The target is protein YciN from the Erwiniaceae, or possibly one domain of it. Its binding site combines strand residues, a loop and the helical stretch that follows. The binder is a 119-residue nanobody, numbered sequentially rather than by an antibody scheme. All structures and effects here come from a structural model, so they are plausible predictions that nobody has verified by measurement.

Target sequence: MSQQQAVNREHLLALAREMIVNHPDYFTGLSVDDVEQKGDVLVFRGNYYLDDQGLATAKSTTVFNVYKALAVNLSARYRLEK

Starting nanobody: QVQLVESGGGLVQAGGSLRLSCAASGSISSINLMGWYRQAPGKQRELVAAIFDMGYALYADSVKGRFTISRDNAKNTVYLQMNSLKPGDTAVYYCNLQQLYTPYIEAYWGQGTQVTVSS

Predicted structure:
């Protein structure tokens, strides 16, 4: 059983951005702007590419999938330090 | 398929509060967005608040600080706490669920619940 390593926000965002650019569904502009700790899970935020009525678009579906993958992968090993 | 049932609307005086609920039943994807939209007579439907399955929330500028959206994923239910209500908040409020399957989106709408704010 391994404990999550505490790392700062900048390091987590850098790790996330590296995973993003290597993701098979990457598109130019896909990124993250922030991360927060919710319980044992890291939650990433950024541009969700919602339309001007607040409805999801095709790009939104990719963003959601990628952010879920980031959370699953990085939460297994890391925890956001205060 | 998915069904959405809204409740909690009604008549309230300005400055008062209401809490809307929307329960979703059926096959709910793990990647989804739930929210509340409203439509006043003669106006376009507008977003009020939306909340992602992981809890991140978005608000229209006109309701920030007064309305709070939350969800209970175990019950597939979204809530809208509406405080400091104004006559301009009078509208039919619709629950919305958007299920995301890259690159496709399935959208579902409730029948609407009336909110009337009197002066």
């Amino acid at each position: 059983m391994s404990q999550q390593q505490a790392v700062n926000r900048e390091h987590l965002l850098a790790l996330a951005r590296e995973m993003i650019v290597n993701h098979p569904d990457y598109f130019t502009g896909l990124s993250v702007d922030d991360v927060e700790q919710k319980g044992d899970v890291l939650v990433f935020r950024g541009n969700y590419y919602l339309d001007d009525q607040g409805l999801a678009t095709a790009k939104s579906t990719t963003v959601f999938n990628v952010y879920k993958a980031l959370a699953v992968n990085l939460s297994a090993r890391y925890r956001l330090e205060k | 398929q998915v069904q959405l049932v809204e409740s909690g609307g009604g008549l309230v005086q300005a400055g008062g509060s209401l809490r809307l609920s929307c329960a979703a039943s059926g096959s709910i994807s793990s990647i989804n967005l739930m929210g509340w939209y409203r439509q006043a007579p003669g106006k376009q439907r507008e977003l009020v608040a939306a909340i992602f399955d992981m809890g991140y929330a978005l608000y229209a500028d006109s309701v920030k600080g007064r309305f709070t959206i939350s969800r209970d994923n175990a019950k597939n239910t979204v809530y809208l706490q509406m405080n400091s209500l104004k006559p301009g908040d009078t509208a039919v409020y619709y629950c919305n669920l958007q299920q995301l399957y890259t690159p496709y989106i399935e959208a579902y709408w409730g029948q609407g619940t009336q909110v009337t704010v009197s002066s």

At the outset, the nanobody's CDR2 lies against target Arg45, Tyr48, Phe64 and Lys68, its CDR3 follows Leu55 to Asn65, and its framework Tyr37 and Trp109 flank target Leu55. Each step mutates the working design, the best nanobody so far, and is compared with it.

The first step pairs p.Thr102Ala and p.Tyr104Arg in CDR3. Thr102 hydrogen-bonds to target Thr61 and Asn65, while Tyr104 only grazes Thr61. The pair is computed to be neutral and is not kept. Ala102 merely brushes the threonine's partners and Arg104 still grazes Thr61, suggesting that those hydrogen bonds contribute little on balance.

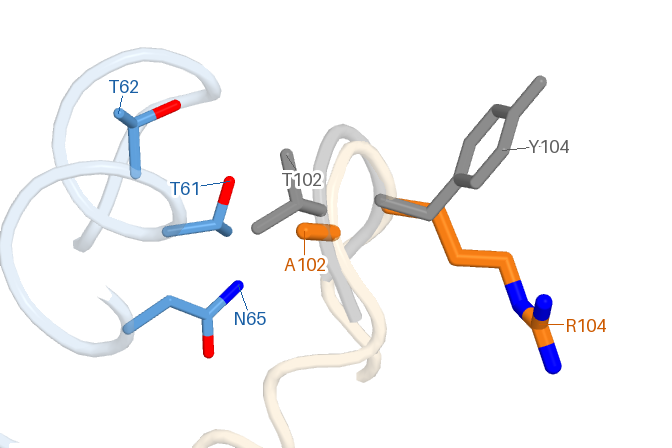
p.Thr102Ala and p.Tyr104Arg near target Thr61 and Asn65, with old side chains gray, new ones orange and target residues blue. Dashes in these pictures mark polar contacts in a single prediction; a bond that most other predictions lack is treated as absent in the text.

In CDR2, p.Met54Ile replaces a methionine resting against target Tyr48. No real change is computed, and methionine stays. Ile54 makes only faint contact with target Val43, so the Tyr48 contact seems dispensable from this position.

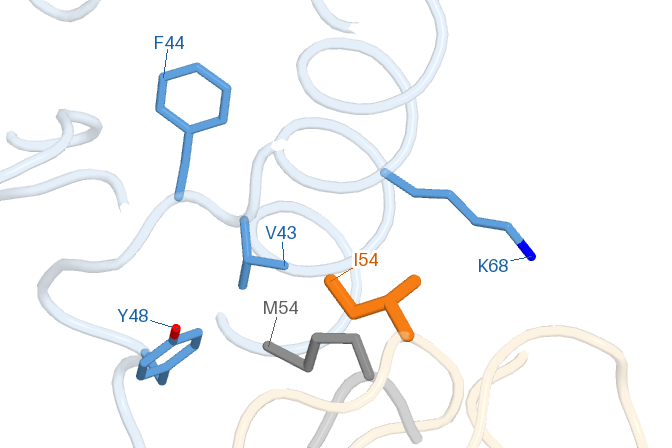
p.Met54Ile with target Val43 and Tyr48.

With p.Thr102Arg, the threonine bonded to target Thr61 and Asn65 gives way to a long, charged side chain. This is computed to be neutral and is set aside. Arg102 reaches a salt bridge with target Asp25, perhaps trading one modest polar interaction for another.

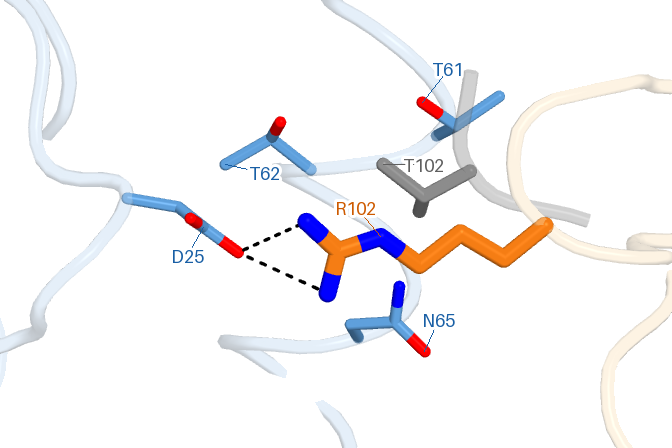
p.Thr102Arg with target Asp25, Thr61 and Asn65.

Next come p.Gln98Tyr and p.Leu100Tyr in CDR3. Gln98 lies against target Leu55 and hydrogen-bonds to the Ala56 backbone, and Leu100 contacts Thr61 and Phe64. The combination is computed to be strongly unfavorable. The model cannot place this variant reliably; two rings may be too bulky here.

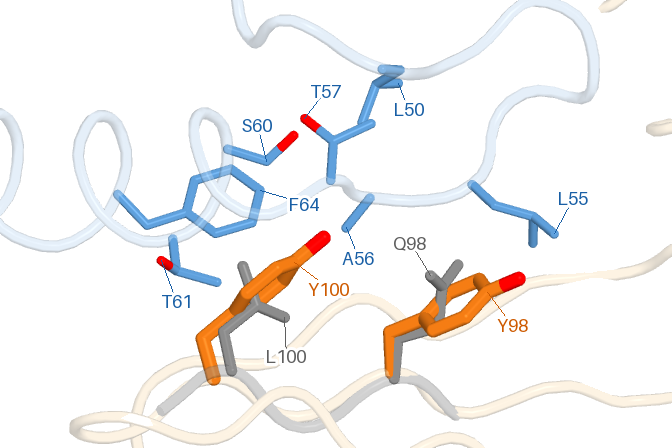
p.Gln98Tyr and p.Leu100Tyr, laid onto the earlier design's pose, with target Leu55, Ala56, Thr61 and Phe64.

Taken alone, p.Gln98Tyr removes the amide that bonds to the target's Ala56 backbone beside Leu55. It is computed to be unfavorable, again without a dependable pose. Tyrosine probably cannot make that bond in the space glutamine occupies.

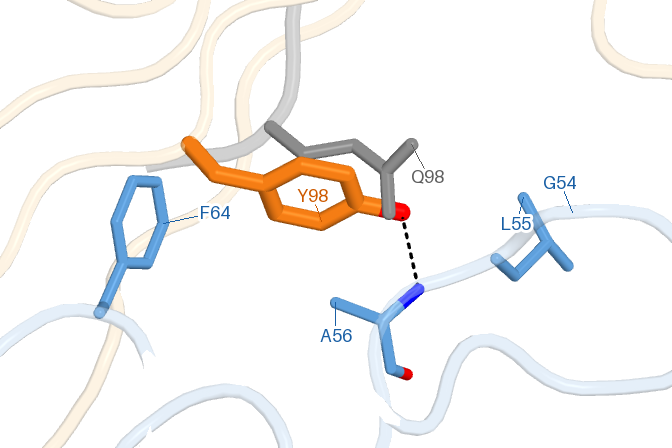
p.Gln98Tyr with target Leu55 and Ala56.

The following step combines p.Leu33Tyr, at a CDR1 residue skimming target Leu50 and Gly54, with p.Thr102Gly, at the partner of Thr61 and Asn65. The computed effect is unfavorable, and the binding mode becomes uncertain. Either crowding by the ring or a looser CDR3 could be responsible.

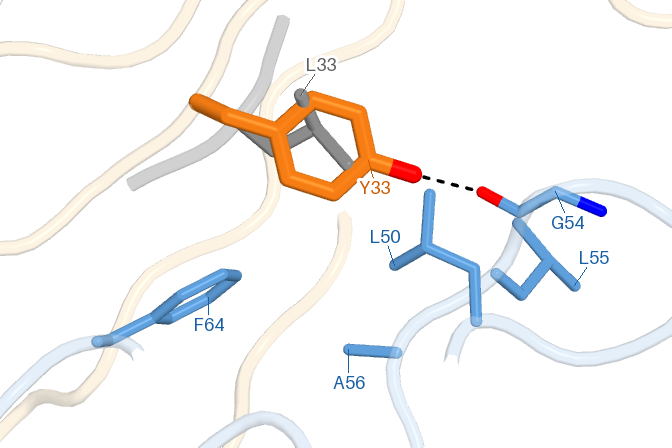
p.Leu33Tyr with target Leu50, Gly54 and Phe64.

Back in CDR2, p.Phe52His changes a ring that contacts target Tyr48 and Phe64. This is computed to be favorable and gives a new working design. His52 keeps the Phe64 contact, and the nanobody's framework Tyr37 and Leu47 gain contact with target Gly54. A smaller, more polar ring may let the framework settle closer.

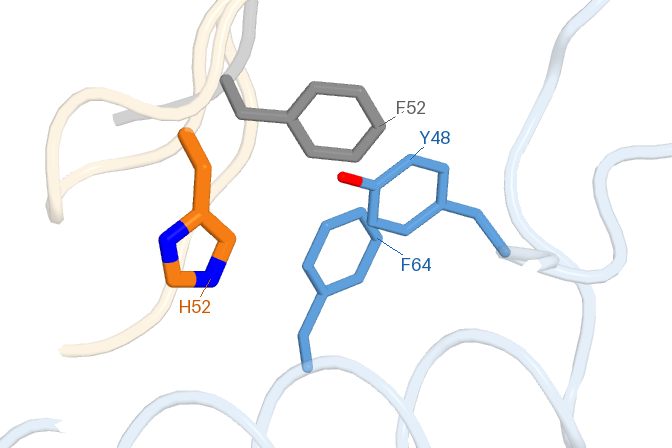
p.Phe52His with target Tyr48 and Phe64.

The mutation p.Tyr104Gly strips away a CDR3 side chain that scarcely reaches target Thr61. It is computed to be strongly unfavorable, leaving no reliable pose. Target contacts do not explain this. Since arginine was tolerated in the first pair, glycine may simply make the loop too flexible.

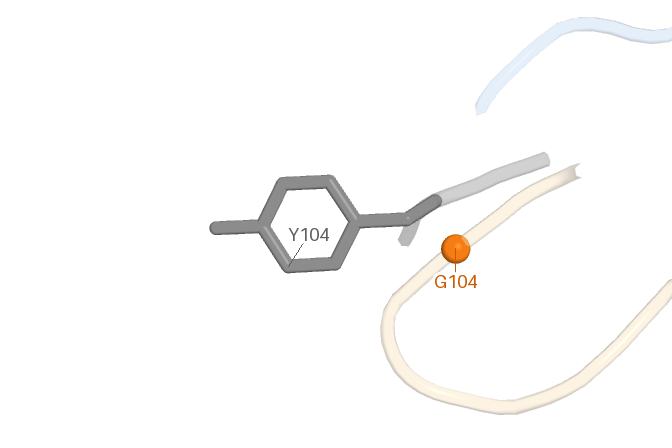
p.Tyr104Gly, with no target residue close enough to be drawn.

Two branched residues enter with p.Leu33Val and p.Gln98Ile. Leu33 now leans on target Phe64, and Gln98 still engages Leu55 and the Ala56 backbone. The pair is computed to be very unfavorable, with no trustworthy placement. Isoleucine cannot supply glutamine's hydrogen bond and valine may fall short of Phe64, but their effects cannot be separated.

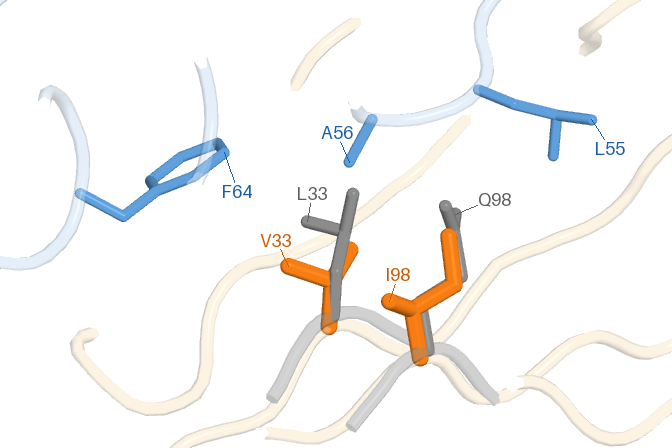
p.Leu33Val and p.Gln98Ile, laid onto the earlier design's pose, with target Leu55, Ala56 and Phe64.

Then p.Ile31Asp and p.Ile105Val replace a CDR1 isoleucine beside target Lys68 and a CDR3 isoleucine spanning Ala56, Thr57 and Thr61. Together they are computed to be favorable, and both carry forward. Asp31 just brushes target Asn65, while Val105 keeps Ala56. The nanobody's Pro103 gains contact with target Ala58 and its Tyr56 bonds to the Lys68 backbone, though its Thr102 loses a bond to the Thr61 backbone. A slight reseating may explain the gain, which neither mutation can claim alone.

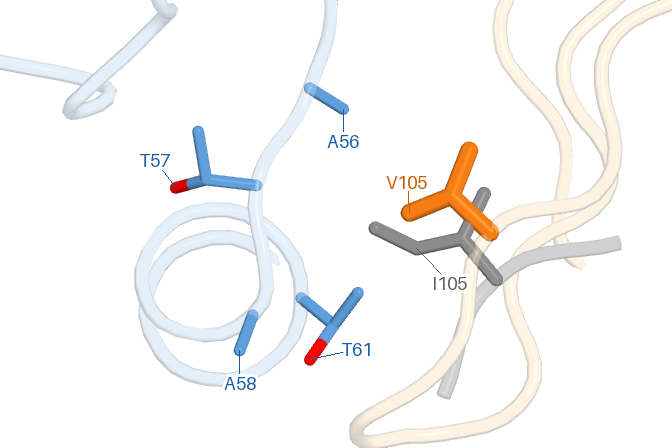
p.Ile105Val with target Ala56, Thr57 and Thr61.

The next pair is p.Ser30Ala, at a CDR1 residue with no steady partner, and p.Pro103Val, at the proline against target Ala58. A large unfavorable effect is computed. Ala30 remains unengaged and Val103 hardly reaches Ala58. The nanobody's Thr102 loses target Thr61 and Asn65, while its Tyr101 picks up Thr61 and its Val105 picks up Thr57. Proline may have been holding CDR3 in shape, although it is not tested alone.

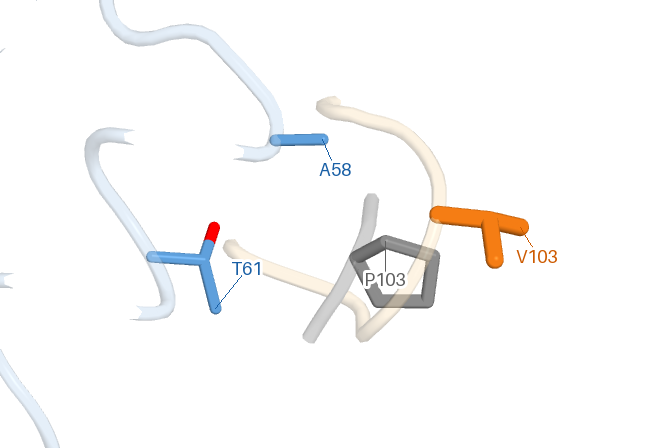
p.Pro103Val with target Ala58 and Thr61.

On the current working design, p.Gln98Tyr again replaces the glutamine that holds target Leu55 and the Ala56 backbone. This time it is computed to be strongly unfavorable. No convincing pose emerges, reinforcing the inference that this spot needs a slim hydrogen-bonding side chain.

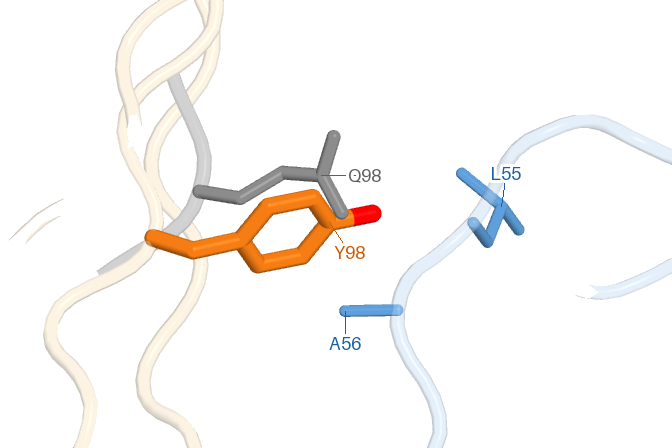
p.Gln98Tyr beside target Leu55 and Ala56.

With p.Val105Tyr, a ring replaces the valine touching target Ala56. The computed result is markedly unfavorable, and the pose is unresolved. Both isoleucine and valine fit here, so tyrosine is probably too large.

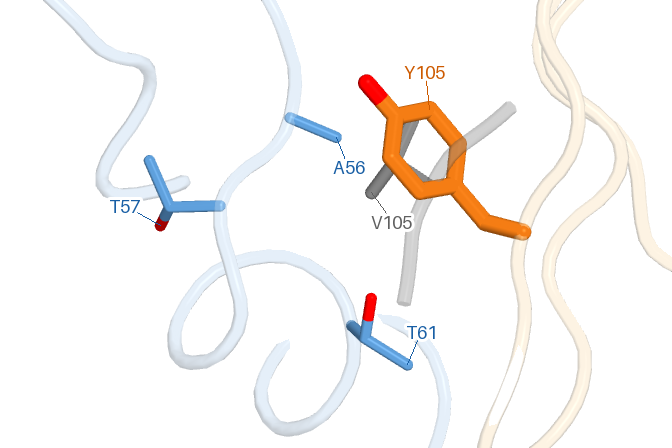
p.Val105Tyr with target Ala56, Thr57 and Thr61.

Another step joins p.Tyr56Asp and p.Val105Trp. Tyr56 in CDR2 contacts target Val43, Phe64 and Tyr67 and bonds to the backbones of Tyr67 and Lys68; Val105 touches Ala56. This is computed to be strongly unfavorable, with no credible pose. Tryptophan's bulk could suffice, though a charge among hydrophobic residues may also be costly.

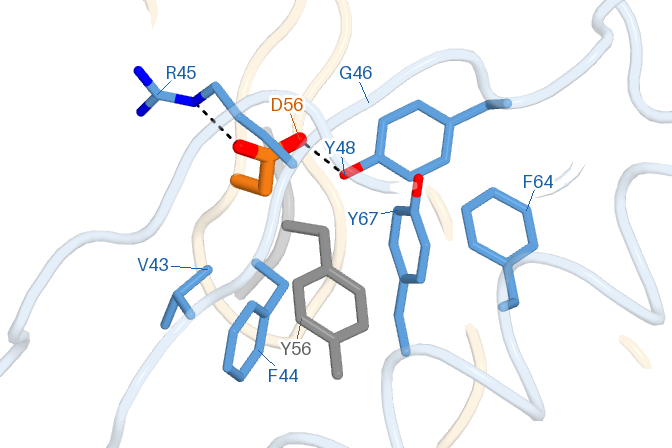
p.Tyr56Asp with target Val43, Phe64 and Tyr67.

That same well-connected tyrosine changes in p.Tyr56Asn, alongside p.Gly55Met at a glycine grazing target Lys38 and Val43. The pair is computed to be favorable and joins the working design. Met55 meets target Val41, while Asn56 lightly touches Val43, Phe44, Tyr48, Phe64 and Tyr67. The nanobody's Leu58 gains target Phe64 and its Val105 gains Thr57, as its Met54 leaves Lys68. CDR2 may fit the strands better with its bulk redistributed, but the credit is shared.

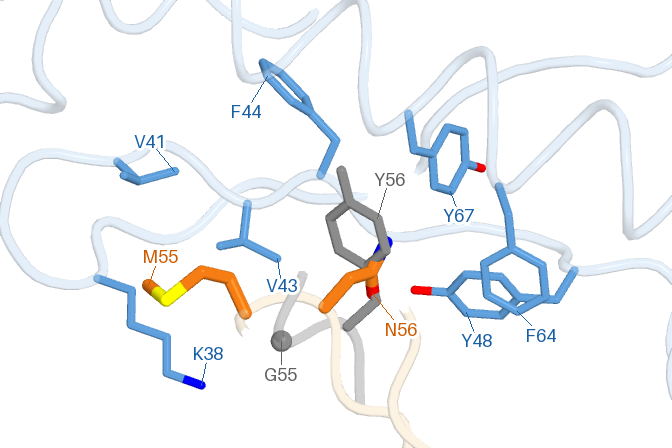
p.Gly55Met and p.Tyr56Asn with target Val41, Val43, Phe44 and Tyr48.

With p.His52Ile, an aliphatic side chain replaces the ring against target Phe64. The mutation is computed to be unfavorable. Ile52 contacts Tyr48 instead, and the nanobody's Leu58 and Val105 lose their recent gains. New contacts elsewhere, including a salt bridge from its Asp31 to target Lys68, do not compensate. A small polar ring seems to suit Phe64 best.

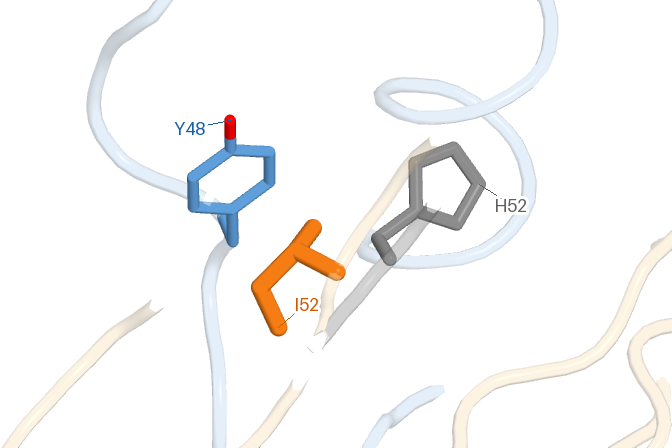
p.His52Ile with target Tyr48, the old binder laid onto the new pose.

The mutation p.Asp53Ser removes a CDR2 aspartate whose initial salt bridge to target Lys68 has dwindled to a marginal contact. It is computed to be favorable and is kept. Ser53 has no steady partner, but the nanobody's Met54 regains Lys68, and its Asn56 settles against Val43 and bonds to the Phe44 backbone. Its Leu58 and Val105 give up Phe64 and Thr57. The benefit appears indirect, perhaps through a better-seated CDR2.

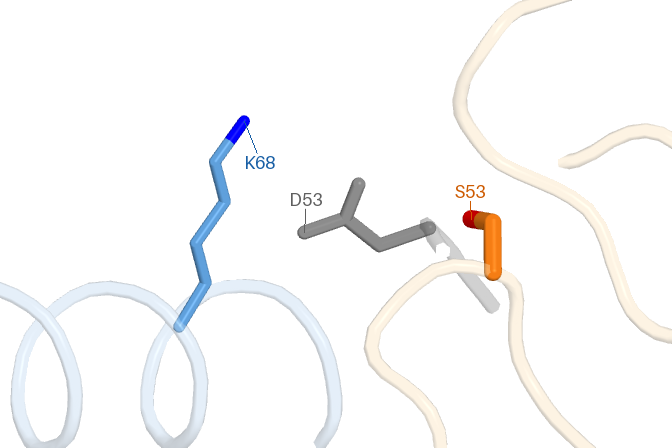
p.Asp53Ser with target Lys68.

In p.Thr102Pro, proline replaces the threonine that hydrogen-bonds to target Thr61 and Asn65. The computed effect is negligible, so threonine remains. Pro102 retains nonpolar contact with Thr61, again suggesting that the bonds are optional.

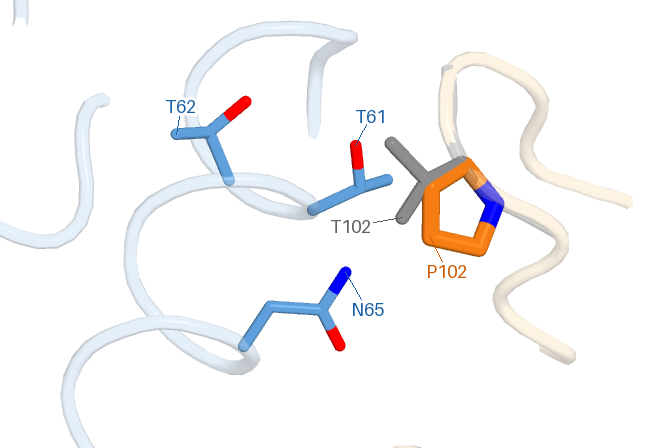
p.Thr102Pro with target Thr61 and Asn65.

The best design overall carries p.Ile31Asp, p.Phe52His, p.Asp53Ser, p.Gly55Met, p.Tyr56Asn and p.Ile105Val. It is computed to be far more favorable than the start, with a confidently modelled interface.

Final nanobody: QVQLVESGGGLVQAGGSLRLSCAASGSISSDNLMGWYRQAPGKQRELVAAIHSMMNALYADSVKGRFTISRDNAKNTVYLQMNSLKPGDTAVYYCNLQQLYTPYVEAYWGQGTQVTVSS

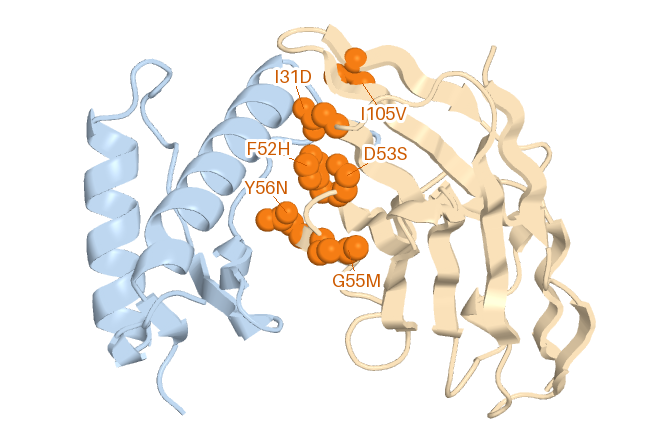
The whole final complex, with the target pale blue, the nanobody pale orange and side chains that differ from the start as orange spheres.

For this target, the predictions favor a binder that grips the Gly54 to Ala56 loop and covers Phe64. The nanobody's Tyr37 and Gln98 bond to that loop's backbone and join its Trp109 around target Leu55, while a compact aliphatic residue at binder position 105 meets target Ala56. Target Phe64 is best served by histidine at binder position 52, with leucines at 33 and 100. Toward the strands, the predictions favor the binder's Met55 and Asn56 together, the amide bonding to the target's Phe44 backbone, and serine over aspartate at position 53. Binder positions 54 and 102 tolerate the single replacements tried, and salt bridges bring no evident advantage. The predictions argue against large rings at binder positions 98 and 105, isoleucine at 52, glycine at 104 and, less certainly, losing the proline at 103.